Mutating a nanobody against hydrogenase maturation factor HypA

The target is hydrogenase maturation factor HypA from Streptosporangiales, possibly a single domain of it: MHELGIAGAVLRAVERRAAGRRVRRARVRAGALLHISGPALNQAFVSVSDGTVADGAHLDVVIEPARLGCRSCGRTTTSDRMLAICPGCGGTHIDLQSGDGLVLESVQFVEAERKVENEPST

The starting nanobody and first template, numbered sequentially along its chain, is: QVQLQESGGGLVQAGGSLRLSCAASGGTSGIIAMAWFRQAPGKAREFAAGINRISGATDYEDSVKGRFTISRDNAKNTMYLQMNSLKPEDTAVYYCAALFVFTNGRLNELEDYQYWGKGTQVTVSS

Co-folded model of the target and the binder:
């Protein structure tokens, strides 16, 4: 389970943002070049979050394609892998603009439910 | 689970150069970025330079731009910091750090770094 180490890091980031609150849902945006399986990361997260503030929380994993910019012609290409050659001009100076990060985008908390007390002193 | 080992610190005259190394071991396959932070006596730990291990993208604190160059060797799980034109104000303990998850995608967020080395002393004499 290669995603266990990554899931542990995600849990630590979620816990830091939660600051002791119970977590209902978290979303991570994962660059395609990281080669992370969304389902495997989700499954690993369920495992590592057991007994924590994120126990039972839903982890949304959104895979973001890589964006590649060519220094020669200025074109931008979306890809699921690194490209050595610009498909527009044949240039070899390719900059990766996105698709290389794992970002904890959001955390939603479980709010304490308030019961309506309707027992006046009568 | 990740261990970071710095080397290359020492004493150097102002205007001189040093090259720091940071070797990562253990569960390194999930590391997205590595960075150098530094802490001068009596001051807070601050970002110096960082590199995205996947893309090679870099970021530098303004006072070191043009003097420091960060680089990587992914096959060796090692990050380097070439420090040129050193000044007495560069004197600090330099810490290697590793990041798995970004808060906002920026390399300079100290709180995003989950693993830290023990640090290596850099002293620049006038």
């Amino acid at each position: 389970m290669h995603e266990l180490g990554i899931a542990g890091a995600v849990l630590r980031a979620v816990e830091r943002r939660a600051a002791g609150r119970r977590v209902r849902r978290a979303r991570v945006r994962a660059g395609a070049l990281l080669h992370i399986s969304g389902p495997a990361l989700n499954q690993a997260f369920v495992s590592v979050s057991d007994g924590t503030v994120a126990d039972g929380a839903h982890l949304d994993v959104v895979i973001e394609p890589a964006r590649l910019g060519c220094r020669s012609c200025g074109r931008t290409t979306t890809s699921d892998r690194m490209l050595a050659i610009c498909p527009g001009c044949g240039g070899t100076h390719i900059d990766l603009q996105s698709g290389d990060g794992l970002v904890l985008e959001s955390v939603q908390f479980v709010e304490a439910e308030r019961k309506v007390e309707n027992e006046p002193s009568t | 689970q990740v261990q970071l080992q710095e080397s290359g610190g020492g004493l150097v005259q102002a205007g001189g150069s040093l090259r720091l190394s940071c070797a990562a071991s253990g569960g390194t396959s999930g590391i997205i970025a590595m960075a150098w932070f530094r802490q001068a006596p009596g001051k807070a730990r601050e970002f110096a330079a960082g590199i995205n291990r996947i893309s090679g993208a870099t970021d530098y604190e303004d006072s070191v731009k043009g003097r420091f160059t960060i680089s990587r060797d992914n096959a060796k799980n090692t990050m380097y910091l070439q420090m040129n034109s050193l000044k007495p104000e560069d004197t600090a303990v330099y810490y290697c750090a590793a990041l798995f998850v970004f808060t906002n995608g920026r390399l300079n967020e100290l709180e995003d770094y989950q693993y830290w080395g023990k640090g290596t002393q850099v002293t620049v004499s006038s």

All structures and effects on binding described here come from computer prediction, not from experiments.

What happens when the nanobody receives I54P+F100Y? The pair is predicted to diminish binding sharply. In CDR2, I54 rests against the target's L34 and D100, whereas proline reaches only L34. In CDR3, tyrosine lies against the target's A9 just as F100 does. The lost contact, a stiffer loop or the added hydroxyl could each be responsible, and the template stays unchanged.

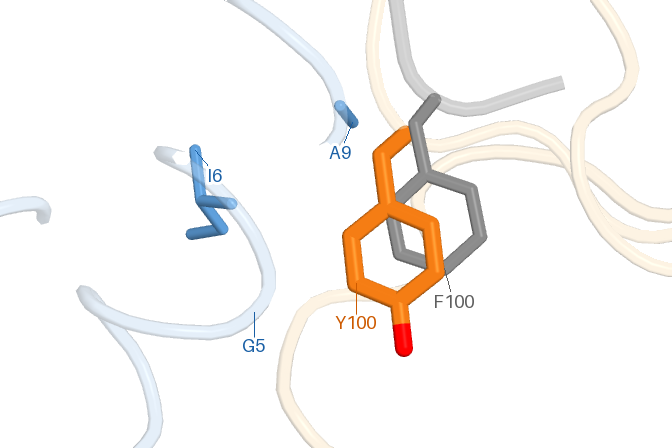
F100Y beside the target's G5, I6 and A9, with the old side chain in gray, the new one in orange and target residues in blue. Each close-up shows one of several predicted models, with close polar atoms joined by dashes; some don't hold up in repeat predictions, and the text doesn't count them.

How does G30E+I54G fare? It brings a large predicted loss. In the template, G30 of CDR1 only grazes the target's I6, while I54 meets L34 and D100. The variant has no reliable modelled placement, so its contacts are unknown. Putting a charge near a nonpolar residue and removing the isoleucine side chain are both plausible costs.

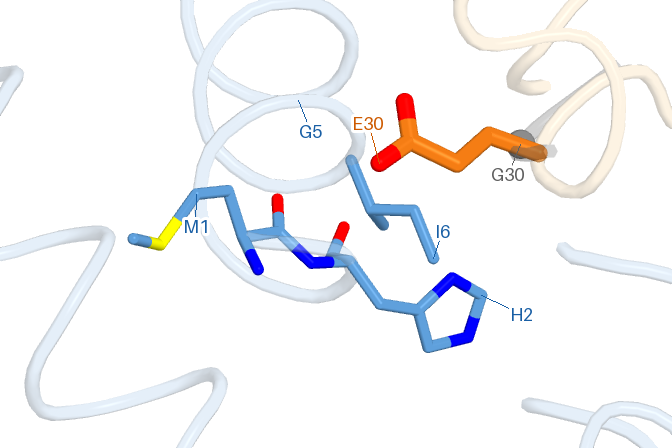
G30E with the target's M1, H2, G5 and I6.

What is the effect of V101S+G105S? It is computed to be strongly unfavorable. The nanobody's V101 nestles among the target's helical A9, V10 and A13 and strand residues L102 and L104, while G105 merely brushes the target's V103. The variant's position on the target is uncertain. A small polar serine probably suits the hydrophobic patch poorly, though G105S may contribute.

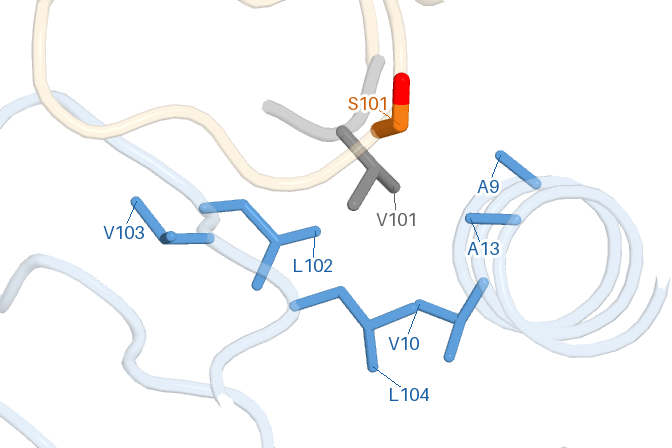
V101S, laid onto the earlier design's pose, with the target's A9, V10, A13, L102, V103 and L104.

What does S55L do on its own? It is predicted to diminish binding greatly. The nanobody's S55 touches and hydrogen bonds to D100, in a target loop, and with leucine no dependable complex emerges. Leucine cannot form that side-chain bond, and likely leaves the carboxylate facing a nonpolar group.

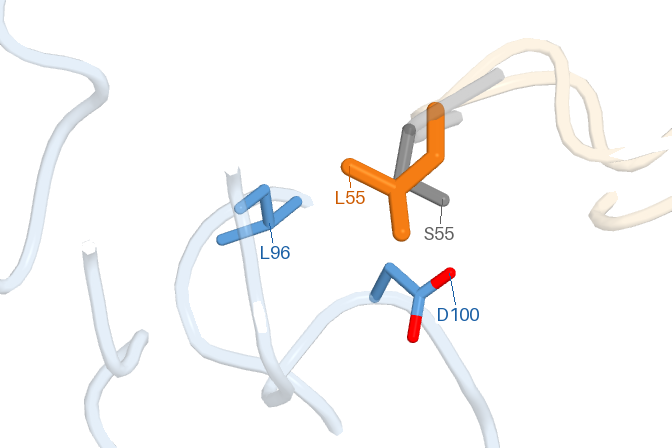
S55L near the target's L96 and D100.

How does G105A+D112G compare with the template? The result is a large predicted loss. The nanobody's G105 has only a marginal contact with the target's V103, but D112 forms a salt bridge with the target's R16. No trustworthy arrangement is found for the variant. Glycine cannot make the bridge, although alanine at 105 might also restrict the shape of CDR3.

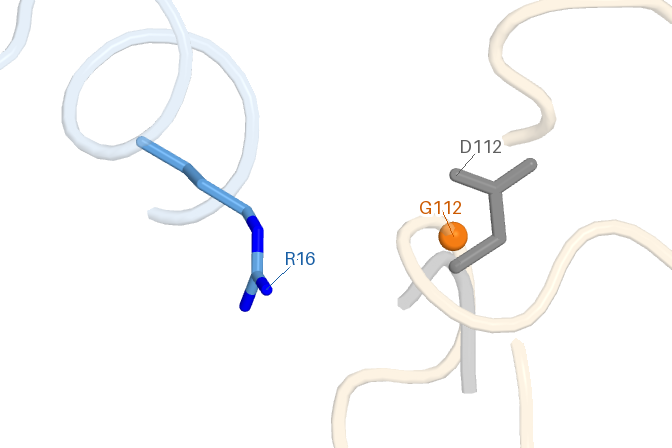
D112G beside the target's R16.

What follows from V101N? This mutation is computed to be highly unfavorable. The valine's contacts with the target's A9, V10, A13, L102 and L104 give way to an unresolved binding position. With no second mutation involved, the result suggests that this patch has nothing to offer a polar amide in exchange for the water it must shed.

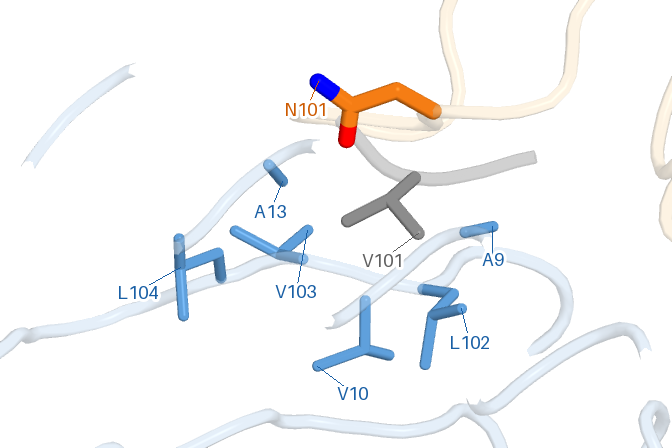
V101N among the target's A9, V10, A13, L102, V103 and L104.

Where does G30N+D112Y lead? It leads to a steep predicted loss. The template's G30 skims the target's I6 and its D112 pairs with R16, but the variant cannot be placed with confidence. Tyrosine lacks the charge for that salt bridge, and asparagine adds bulk to CDR1, so either may matter. The starting nanobody remains the template.

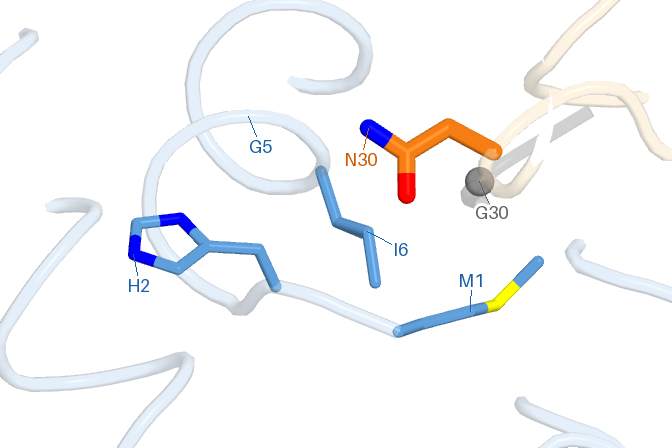
G30N near the target's M1, H2, G5 and I6.

And what of G30L? It is predicted to diminish binding. Leucine makes real contact with the target's I6, which glycine hardly reaches, but elsewhere the nanobody's Q114 loses its contact with the target's R12. A side chain at 30 may shift the nanobody or deny CDR1 a shape that glycine allows, which would also fit the glutamate and asparagine variants.

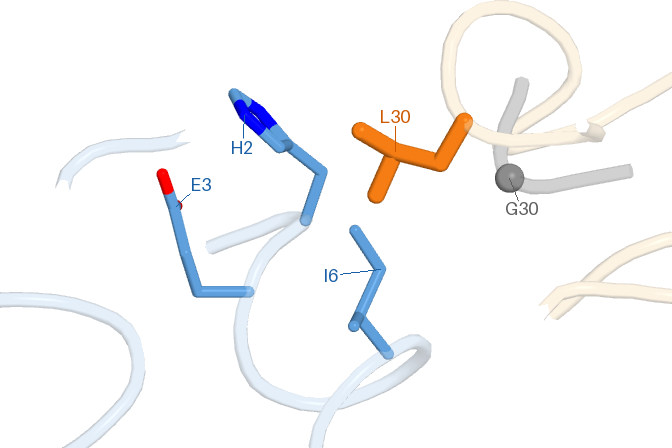
G30L with the target's H2, E3 and I6.

What comes of S55R? It is predicted to boost binding, and the variant becomes the template. Serine engages only the target's D100. Arginine keeps touching D100, forms a salt bridge with it and hydrogen bonds to it through its own backbone. It also lies against the target's L96 and hydrogen bonds to the backbone of Q97.

Some contacts disappear: the nanobody's N52 loses its bond to the D100 backbone, I54 leaves the target's L34, and F102 leaves the target's G101. Arginine's reach and positive charge, which leucine lacks, appear to outweigh these changes.

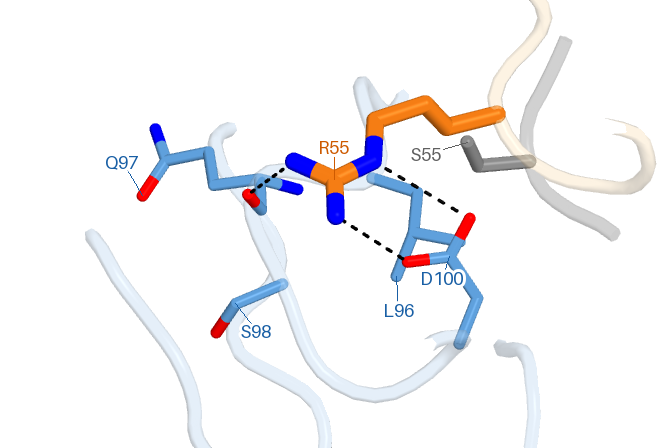
S55R with the target's L96, Q97, S98 and D100.

How does the new template respond to V101P? The mutation is computed to be very unfavorable. V101 now contacts the target's A9, V10, L102, V103 and L104, while the proline variant has no well-defined placement. Proline is largely nonpolar, but its ring constrains the backbone. It may distort the neighboring F102, whose backbone hydrogen bonds to the target's strand at L102 and L104.

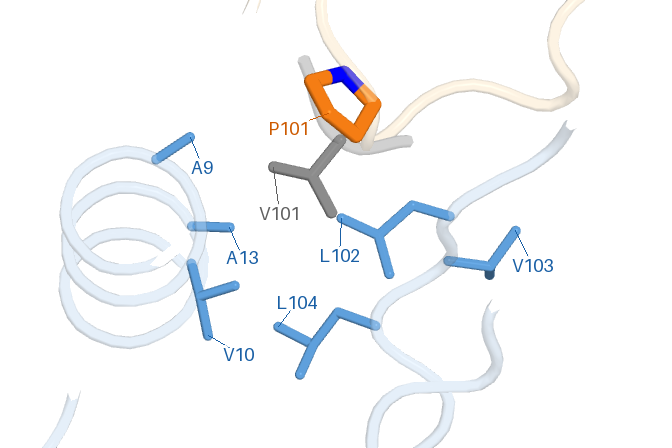
V101P among the target's A9, V10, A13, L102, V103 and L104.

What does G27M+I54E bring? It brings a large predicted loss. Nanobody position 27 makes no lasting contact as either residue. I54 sits against the target's L96 and D100, but glutamate retains only D100, and a new contact between the nanobody's I32 and the target's G101 does not compensate. Repulsion between the carboxylates is a likely cause, though G27M could affect the shape of CDR1.

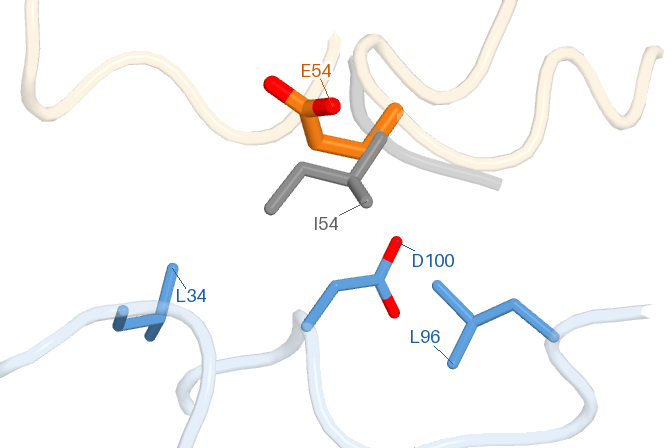
I54E near the target's L34, L96 and D100.

What is the outcome of F100E? It is predicted to diminish binding severely. The nanobody's F100 covers G5, I6 and A9 on the target helix, and with glutamate the complex is no longer reliably modelled. These residues offer no positive charge, so burying a carboxylate against them is probably costly.

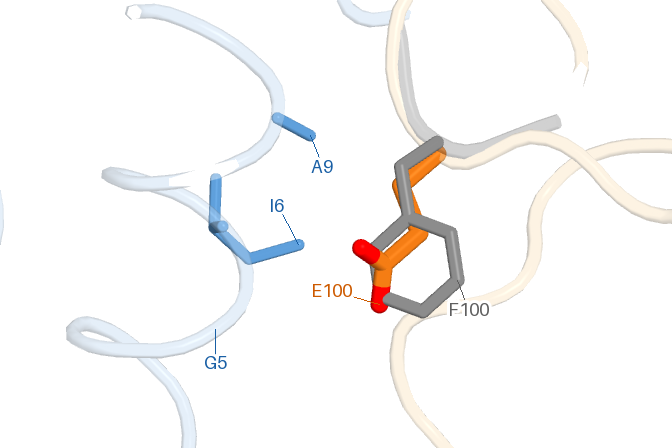
F100E beside the target's G5, I6 and A9.

What difference does N52R make? It gives a predicted gain and joins S55R in the template. The nanobody's N52 by now scarcely reaches the target's D100, whereas arginine forms a salt bridge with it. The nanobody's I32 also gains contact with the target's G101, and I54 with L33. A longer, positive side chain seems to suit this acidic loop even with R55 already present.

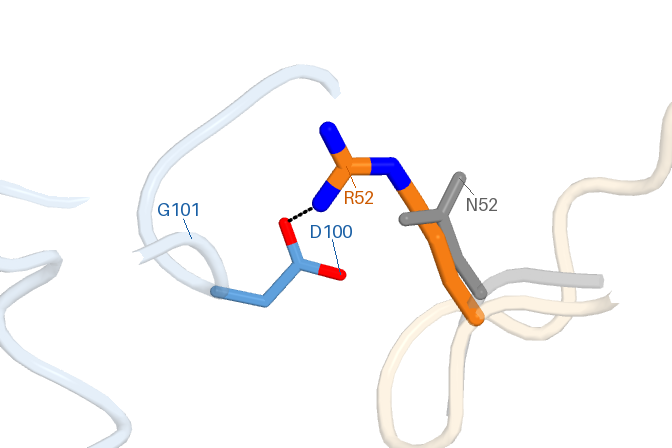
N52R with the target's D100 and G101.

How does F102M+D112N turn out? The pair is computed to be unfavorable. The nanobody's F102 rests on the target's V103 and makes backbone hydrogen bonds with L102 and L104, and of these methionine keeps only the link to L102. At nanobody position 112, the salt bridge to the target's R16 becomes a hydrogen bond. Either change could explain the result.

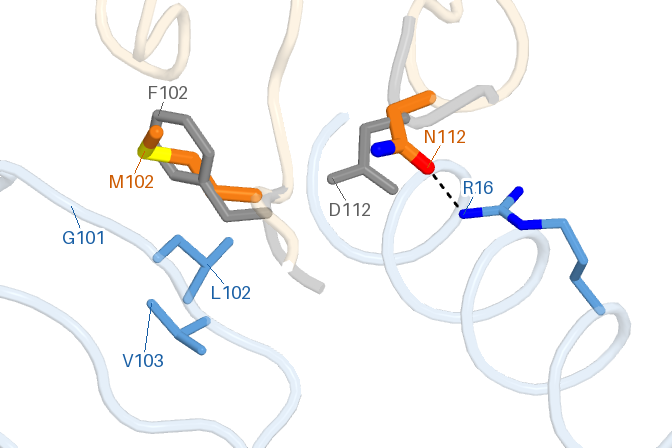
F102M+D112N with the target's R16, G101, L102 and V103.

What about T28V? Predicted binding is essentially unchanged. Neither threonine nor the similarly shaped valine holds a contact with the target from this CDR1 position, which probably explains the indifference. The template keeps T28.

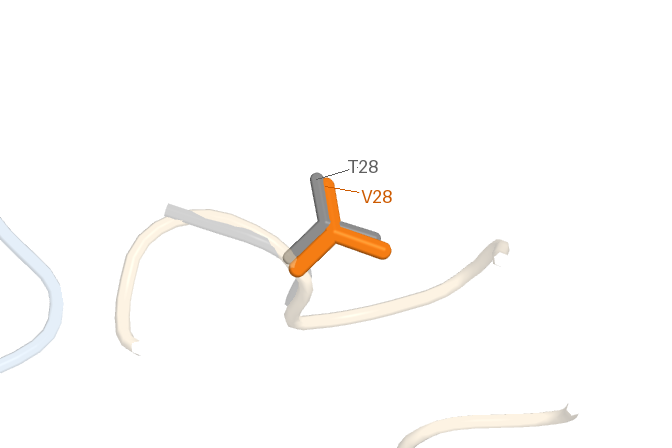
T28V, with no target residue close enough to be drawn.

What results from F100L+Q114S? The pair is computed to be favorable, and both mutations enter the template. F100 touches the target's G5, I6 and A9, whereas leucine keeps only A9. Q114 lies against the target's A9 and R12, which serine just grazes. Meanwhile, the nanobody's V101 gains contact with the target's V103. Smaller side chains may let CDR3 settle better, but the contacts do not clearly explain the gain, and neither mutation can be credited alone.

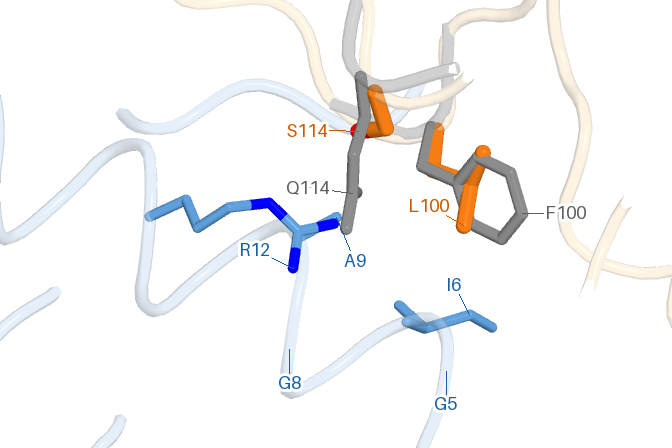
F100L+Q114S with the target's G5, I6, G8, A9 and R12.

How does N104S perform? There is no appreciable predicted gain or loss. Although it lies in CDR3, this nanobody position has no persistent contact with the target as either polar residue. N104 stays in the template.

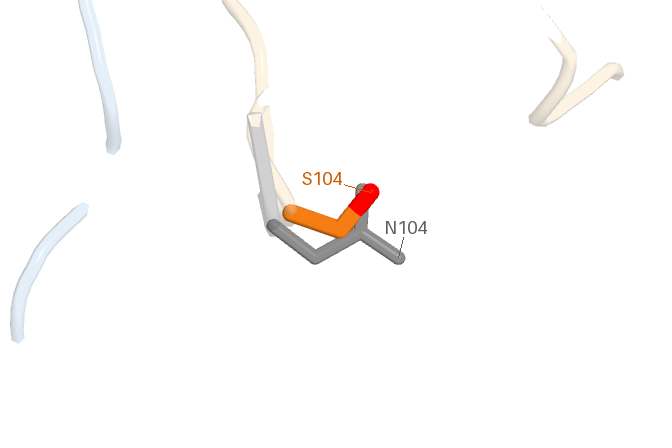
N104S, with no target residue near enough to be shown.

What happens with V101A? It is predicted to diminish binding and is not kept. Valine contacts the target's A9, V10, L102 and V103, while alanine reaches only A9. Nearby, the nanobody's L100 moves from the target's A9 to G5, F102 gains contact with the target's L102, and S114 hydrogen bonds to R12. These adjustments apparently cannot make up for an underfilled patch. Still, the predicted loss is milder than with asparagine or proline in earlier templates, perhaps because alanine adds neither polarity nor a constraining ring.

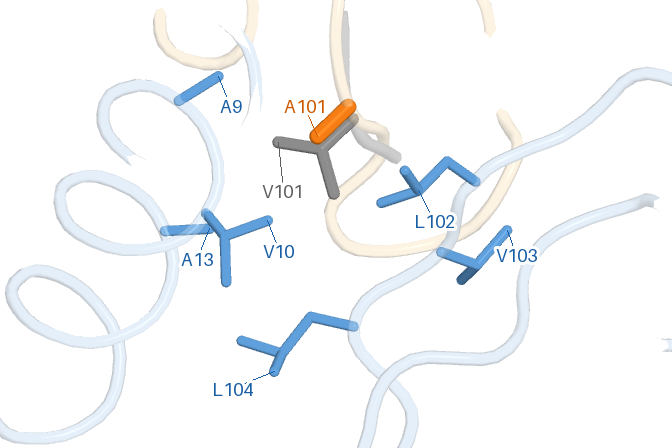
V101A among the target's A9, V10, A13, L102, V103 and L104.

The best design overall carries N52R+S55R+F100L+Q114S, with a confidently modelled interface and a large predicted gain over the start: QVQLQESGGGLVQAGGSLRLSCAASGGTSGIIAMAWFRQAPGKAREFAAGIRRIRGATDYEDSVKGRFTISRDNAKNTMYLQMNSLKPEDTAVYYCAALLVFTNGRLNELEDYSYWGKGTQVTVSS

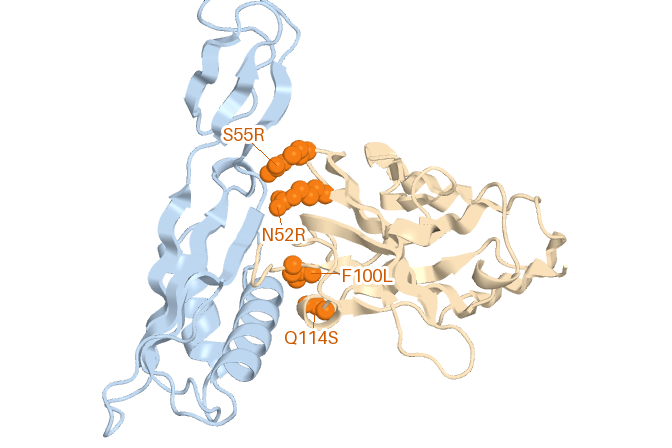
The whole final complex, with the target in pale blue, the nanobody in pale orange and the side chains that differ from the start as orange spheres.

The predictions favor a binder that fills the hydrophobic patch between the target's helix and strand and surrounds the target's D100 with positive charge. Valine is the best residue tried at nanobody position 101, against the target's A9, V10, L102 and V103. Beside it, F102 pairs its backbone with the target strand, and a nonpolar residue at 100 covers A9, with leucine favored together with S114. Arginines at nanobody positions 52 and 55 form salt bridges with D100, while I32 and I54 supply nonpolar contacts around the target's L33 and L34. At the target's R16, the nanobody's E111 makes a backbone hydrogen bond and D112 a salt bridge. Keeping F102, I54 and D112 looks prudent, although each was changed only alongside another mutation.

In the nanobody, the predictions argue against polar, smaller or proline residues at 101, a negative charge at 100 and probably at 54, leucine at 55, and added bulk at 30. The conservative swaps at 28 and 104 make little predicted difference, and extra contact at one position is no guarantee of a predicted gain.